Client: My target is a helix-turn-helix transcriptional regulator from Bacillales: MNGTQIEITPIEHQIIKLIANEQTNKMIAEELNYSQRSIEYHIHTICKKLEVQTRVGVVCKAFQLHILP

My starting design is an 81-residue minibinder: SLELLSPKAKKEVKKAIAWARKELREKPGEAGEIFAEFGQKLEVIAKKYDPGYSSAMQESIGLAILLRIHREHMAALAENQ

The two are predicted to dock like this:
């Protein structure tokens, strides 16, 4: 379906992997050389794309959609 | 970790873990749906039985538990291949 497919960008995929490795926003920001504010923005966007509200939800949805193995 | 939870929350989380383990054994092809429901159960339990924890703390505990069960499931799949 056009315009309704979930597209996870490369940076979003990296952030999802780091969340699944139990990294805090501070640790993710340091790993990727971003500000914590930028990481918060990206996580908010990921939540909206995946239709979830929490980091737990992100990881669960990522497993369901095979974004994570 | 379970040790950070109140006794009531710990009891409910243990029930959710037992449920998830059983479902993963019986319906391995539905693992994605099972983990989605497991995550939701953990969030409900944390909000109900540990209201003194911040939302960030509740989320961190739930995530640690979920990821532990996921690693267990993946290890079981690898062993059976």
């Amino acid at each position: 379906m056009n315009g309704t497919q979930i597209e996870i960008t490369p940076i979003e995929h990296q952030i999802i992997k780091l969340i699944a490795n139990e990294q805090t926003n501070k640790m993710i920001a340091e790993e990727l050389n971003y500000s914590q504010r930028s990481i918060e923005y990206h996580i908010h966007t990921i939540c909206k794309k995946l239709e979830v509200q929490t980091r737990v939800g992100v990881v669960c949805k990522a497993f369901q959609l095979h974004i994570l193995p | 970790s379970l040790e950070l939870l109140s006794p009531k929350a710990k009891k409910e989380v243990k029930k959710a873990i037992a449920w998830a383990r059983k479902e993963l054994r019986e319906k391995p092809g539905e693992a994605g749906e099972i983990f989605a429901e497991f995550g939701q159960k953990l969030e409900v339990i944390a909000k109900k039985y540990d209201p003194g924890y911040s939302s960030a703390m509740q989320e961190s505990i739930g995530l640690a538990i979920l990821l532990r069960i996921h690693r267990e499931h993946m290890a079981a799949l690898a062993e059976n291949q």

Where do they meet?

Consultant: At a largely helical site. On binder helix 3, L63, L66, L67 and H70 cover a mostly nonpolar target patch including I19, A20, V56, V59, C60 and F63. Binder E43, E59 and R71 make polar contacts with target T54, R55 and E22, respectively. Every structure and outcome here is a computed prediction, not a laboratory measurement.

Client: The first trial pairs E33H and E43W on helix 2. What happens?

Consultant: E33 grazes target Q64, while E43 rests against target T54 and hydrogen-bonds to it. Computed binding goes down. H33 gains a hydrogen bond to Q64, but W43 has no lasting contact. Losing T54 may be the cause, though neither change is tested alone.

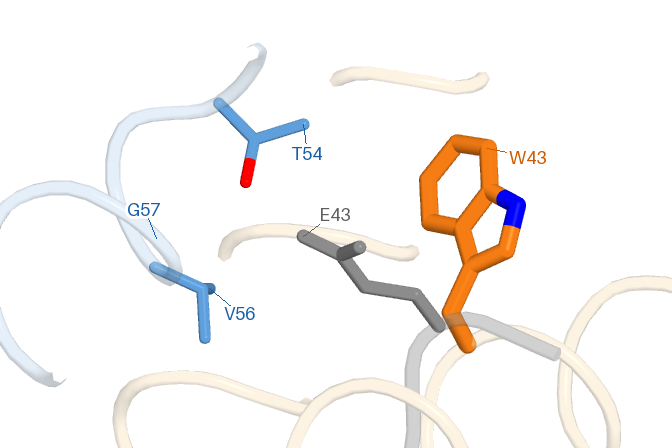
E43W near target T54, V56 and G57, with the old side chain gray, the new one orange and target residues blue. Throughout, dashed lines are the polar contacts of just the one model drawn; the discussion ignores those that don't recur across predictions.

Client: What about E59L on helix 3?

Consultant: E59 lies against target T54 and R55, hydrogen-bonding to the R55 backbone. The change is predicted to be harmful, and the binder's placement becomes uncertain. Leucine's side chain cannot make that bond, which probably matters.

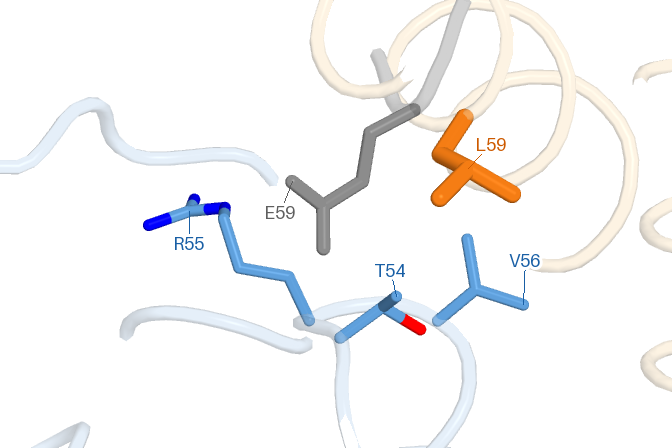
E59L beside target T54, R55 and V56.

Client: And L63H, a turn further along?

Consultant: L63 nestles among target I19, V56 and V59. Computed binding goes down sharply, leaving no reliable pose. A polar ring likely suits this greasy patch poorly.

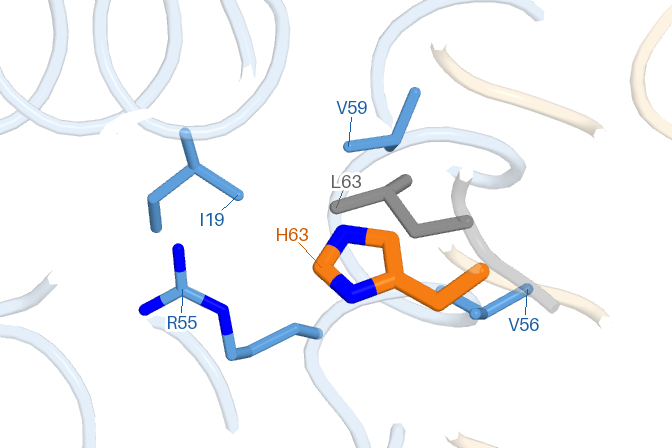
L63H with target I19, R55, V56 and V59.

Client: How does F35V on helix 2 fare?

Consultant: F35 only brushes target C60. The change is predicted to be very harmful, with no dependable placement. So faint a contact hardly explains that; perhaps short, beta-branched valine supports the binder's helices poorly.

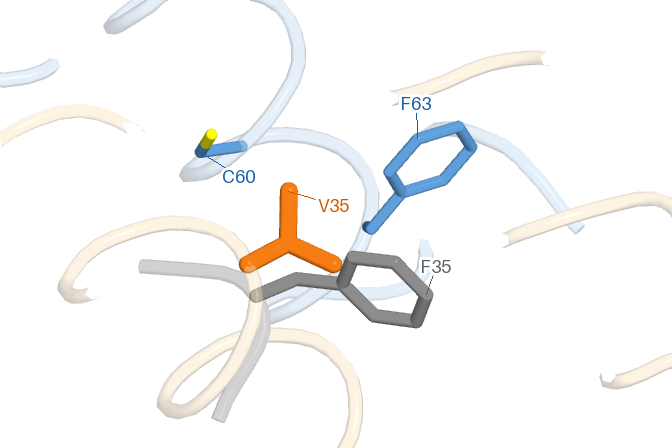
F35V overlaid on the earlier design's pose, near target C60 and F63.

Client: What does H70L do?

Consultant: H70 leans on target F63. Computed binding goes down, and the pose is uncertain. Leucine may be a poor substitute for a flat ring with polar nitrogens.

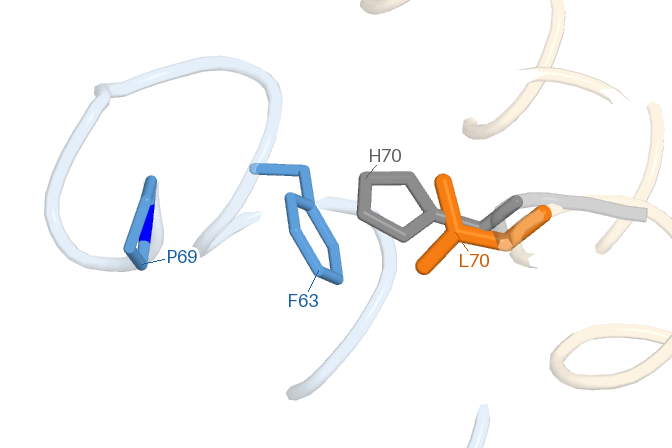
H70L beside target F63 and P69.

Client: Suppose E33N comes with G62A on helix 3?

Consultant: E33 and G62 lightly touch target Q64 and V56, respectively. Computed binding goes up, so this variant replaces the start as the incumbent, the best design so far and the base for further changes. N33 hydrogen-bonds to Q64, while A62 still just grazes V56. The bond may help, or alanine may steady the helix; the trial cannot separate them.

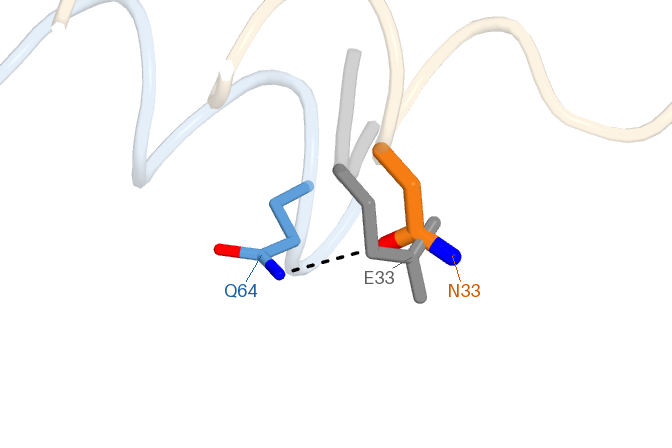
E33N beside target Q64.

Client: What about F35L on that incumbent?

Consultant: Here F35 rests against target F63. The change is predicted to be helpful and is carried forward. L35 keeps that contact and binder A36 now meets target C60, while binder L66 leaves C60 and L67 leaves target F63. Leucine, longer than valine and less bulky than phenylalanine, may let helix 2 settle better.

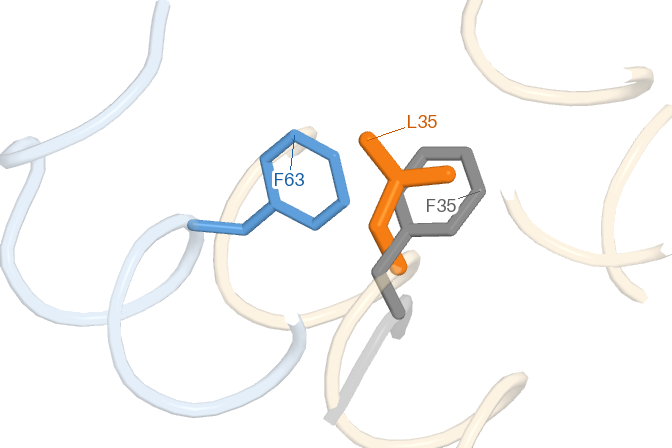
F35L beside target F63.

Client: And A64E on helix 3?

Consultant: A64 skims target E22. The change is predicted to be harmless, with no gain, so the incumbent stays. E64 also just skims E22, perhaps too loosely for the like charges to matter.

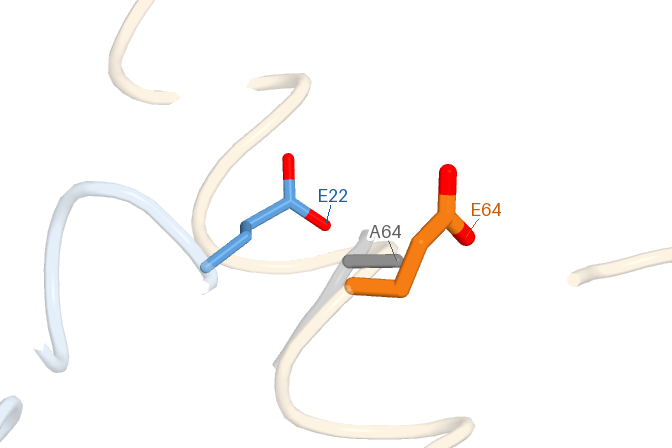
A64E near target E22.

Client: How about E59Q?

Consultant: E59 contacts target T54 and R55, with a hydrogen bond to the R55 backbone. Computed binding goes up, and the incumbent takes on Q59. It lies against target T54 and V56 and hydrogen-bonds to the backbones of R55 and V56. An amide can both donate and accept hydrogen bonds, which plausibly suits this exposed backbone.

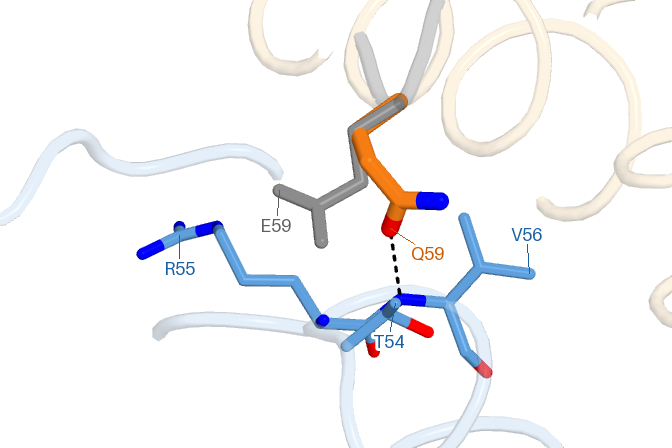
E59Q with target T54, R55 and V56.

Client: What happens with L67W plus H70V?

Consultant: L67 sits on target A20 and E22; H70 touches target F63 and hydrogen-bonds to the backbone of target P69. Together the changes are predicted to be very harmful, and no trustworthy pose emerges. Tryptophan may crowd the site, and valine's side chain cannot hydrogen-bond. Either could be responsible.

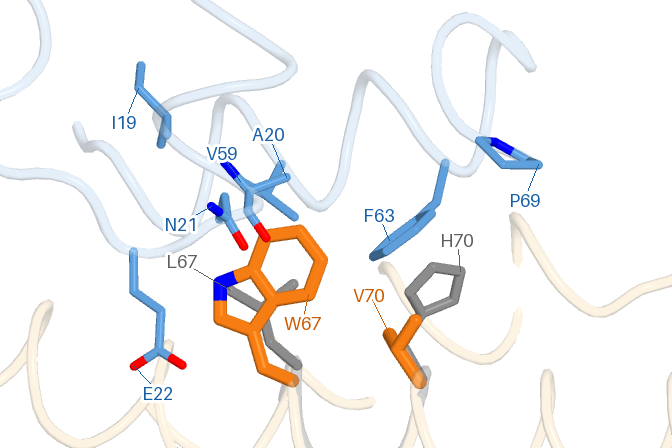
L67W and H70V overlaid on the earlier design's pose, with target residues including A20, E22, F63 and P69.

Client: And L66M?

Consultant: L66 presses against target V59 and F63. Computed binding goes down steeply. M66 trades F63 for target C60, while binder L67 regains F63 and binder N33 regains a bond to target Q64 that the incumbent lacks. These contacts don't explain so large a drop, though flexible methionine may fit less snugly.

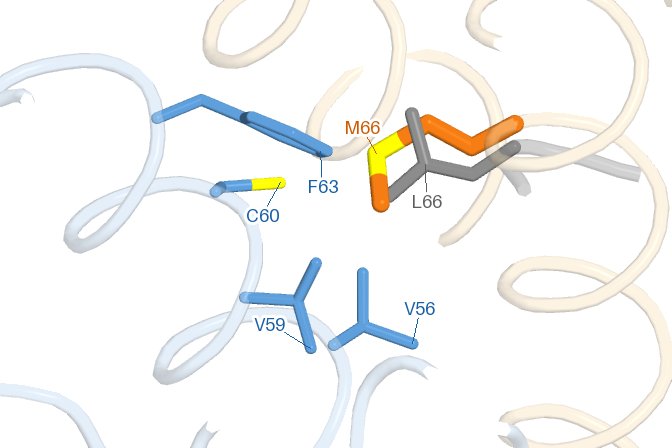
L66M among target V56, V59, C60 and F63.

Client: What of A36N with M74D?

Consultant: A36 on helix 2 meets target C60 and Q64; M74 on helix 3 covers target P69. The pair is predicted to be very harmful. N36 keeps its partners, D74 has no stable contact, and binder L66 shifts from target F63 to C60. Both changes put polar groups where nonpolar ones packed, so either may be costly.

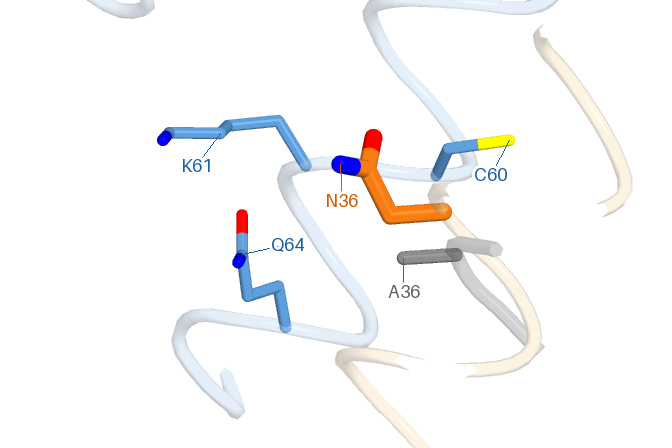
A36N near target C60, K61 and Q64.

Client: How do A64L and L66I fare together?

Consultant: A64 grazes target E22, and L66 rests on target V59 and F63. Computed binding goes down a long way. L64 now packs against E22, but I66 only brushes target V56, C60 and F63. Isoleucine's different branching may loosen the packing, although A64L could contribute.

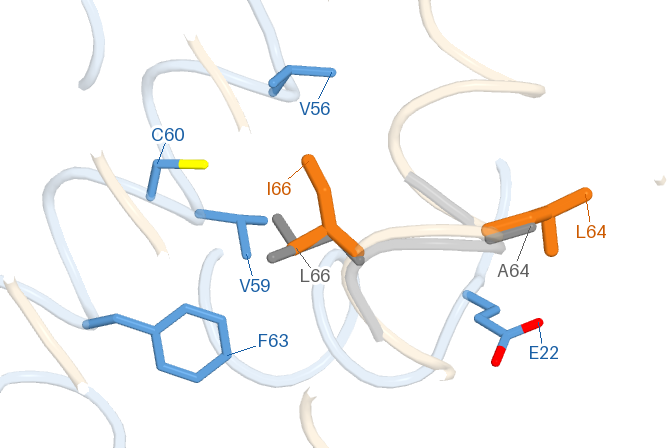
L66I and A64L with target E22, V56, V59, C60 and F63.

Client: And A64S with H70R?

Consultant: A64 lightly meets target E22, while H70 engages target F63 and the P69 backbone. This is predicted to be harmful. S64 and R70 preserve those contacts, but binder L35, A36 and L66 lose target F63, C60 and V59, respectively, despite gains elsewhere. Arginine's length may nudge the binder out of position.

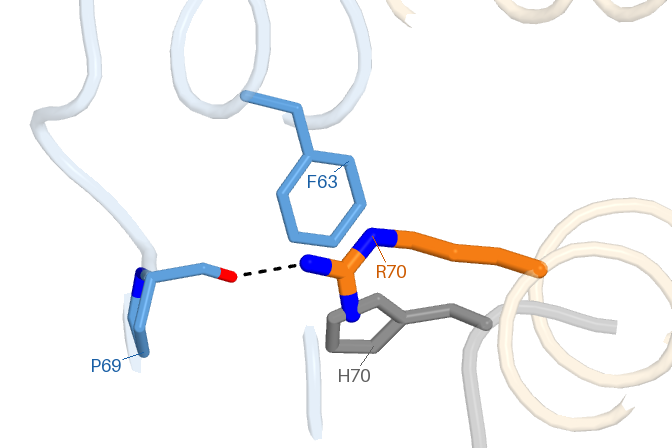
H70R beside target F63 and P69.

Client: What does R71Y do?

Consultant: R71 forms a salt bridge with E22 in a target loop. Computed binding goes down. Y71 finds no lasting partner, so the lost charge pairing is the likely cause.

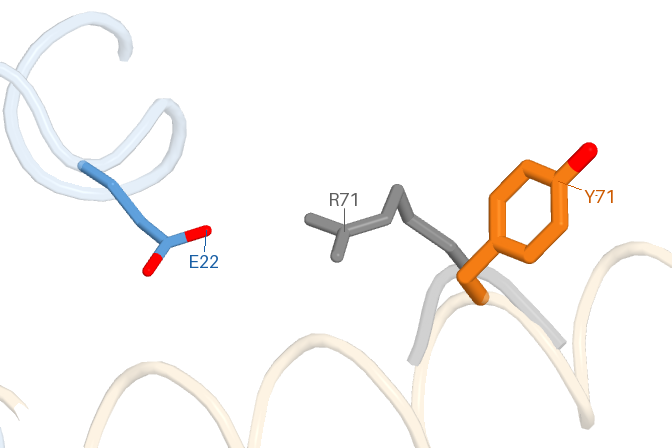
R71Y near target E22.

Client: What about A64S alone?

Consultant: A64 has just that glancing contact with target E22. Computed binding is essentially unchanged, and the incumbent stays. S64 touches E22 just as lightly. This points to H70R as the likelier problem in the earlier pair.

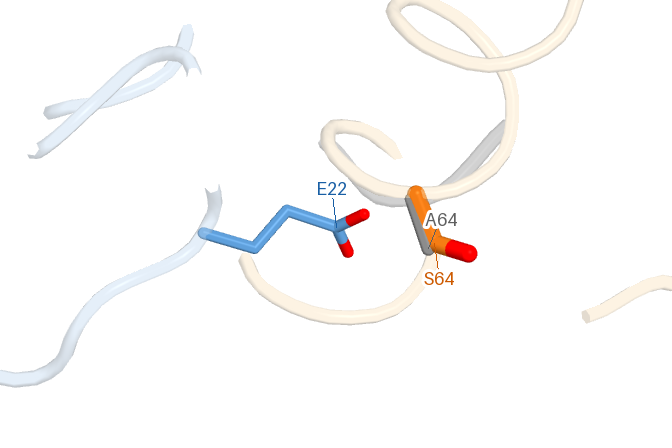
A64S near target E22.

Client: And L2F with A76S?

Consultant: Neither L2, in a binder loop, nor A76, on helix 3, consistently touches the target. The pair is predicted to be harmless but is not kept. Both new residues stay off the interface, which probably explains it, although binder Q59 adds a hydrogen bond to target T54.

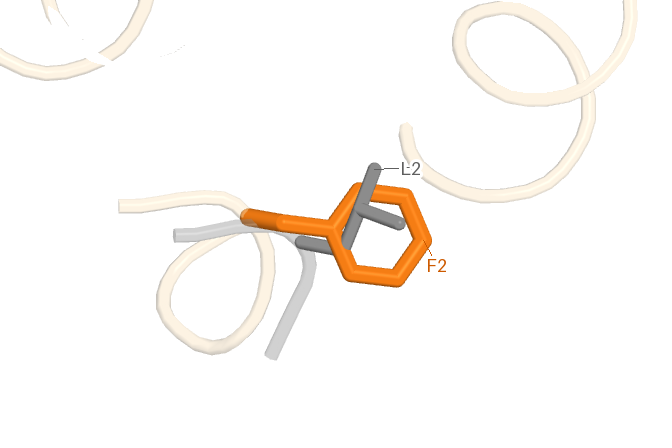
L2F, with no target residue close enough to draw.

Client: How about L35F with Q59N?

Consultant: L35 contacts target F63; Q59 lies on target T54 and V56 and bonds to the R55 and V56 backbones. Computed binding goes down sharply. F35 merely grazes target C60, binder A36 loses C60, and N59 keeps only T54. Asparagine is probably too short to reach the backbone, but the pair also undoes a helpful change at position 35.

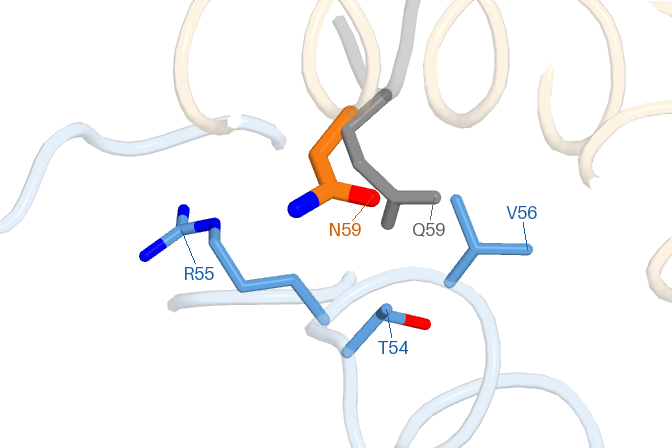
Q59N with target T54, R55 and V56.

Client: Which design comes out best overall?

Consultant: The incumbent carrying E33N, F35L, E59Q and G62A: SLELLSPKAKKEVKKAIAWARKELREKPGEAGNILAEFGQKLEVIAKKYDPGYSSAMQQSIALAILLRIHREHMAALAENQ

Its computed binding is far better than the start's, and its interface is confidently predicted.

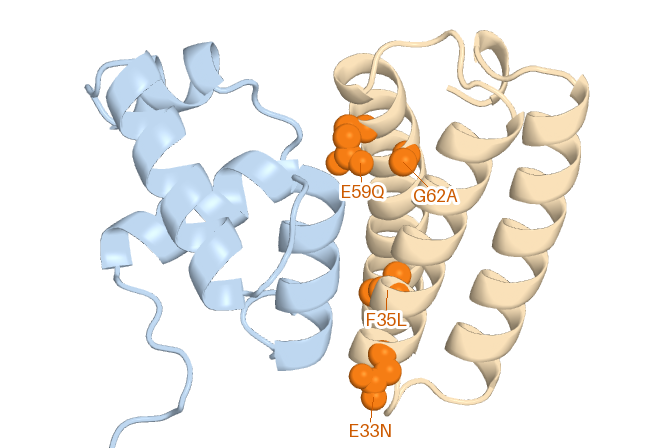
The final complex, with the target pale blue, the binder pale orange and side chains that differ from the start as orange spheres.

Client: So what does this target want from a binder?

Consultant: The predictions favor a closely fitted nonpolar center: binder leucines at 35, 63 and 66 over target V56, V59 and F63, and another at 67 against target A20 and E22. Binder A36 meets target C60 and M74 meets target P69, though these two, like L67, are changed only in pairs.

Around that center, they favor glutamine at binder 59 for the target's R55 and V56 backbones, histidine at 70 for target F63 and P69, arginine at 71 for target E22, and probably glutamate at 43 for target T54. Binder N33 and A62 are favored as a pair, although the bond to target Q64 does not persist. Position 64 tolerates serine or glutamate.

The predictions argue against valine at binder 35, leucine at 59, a polar ring at 63 and losing the charge at 71. Even swaps that look conservative, such as methionine for leucine at 66, can be very costly to computed binding.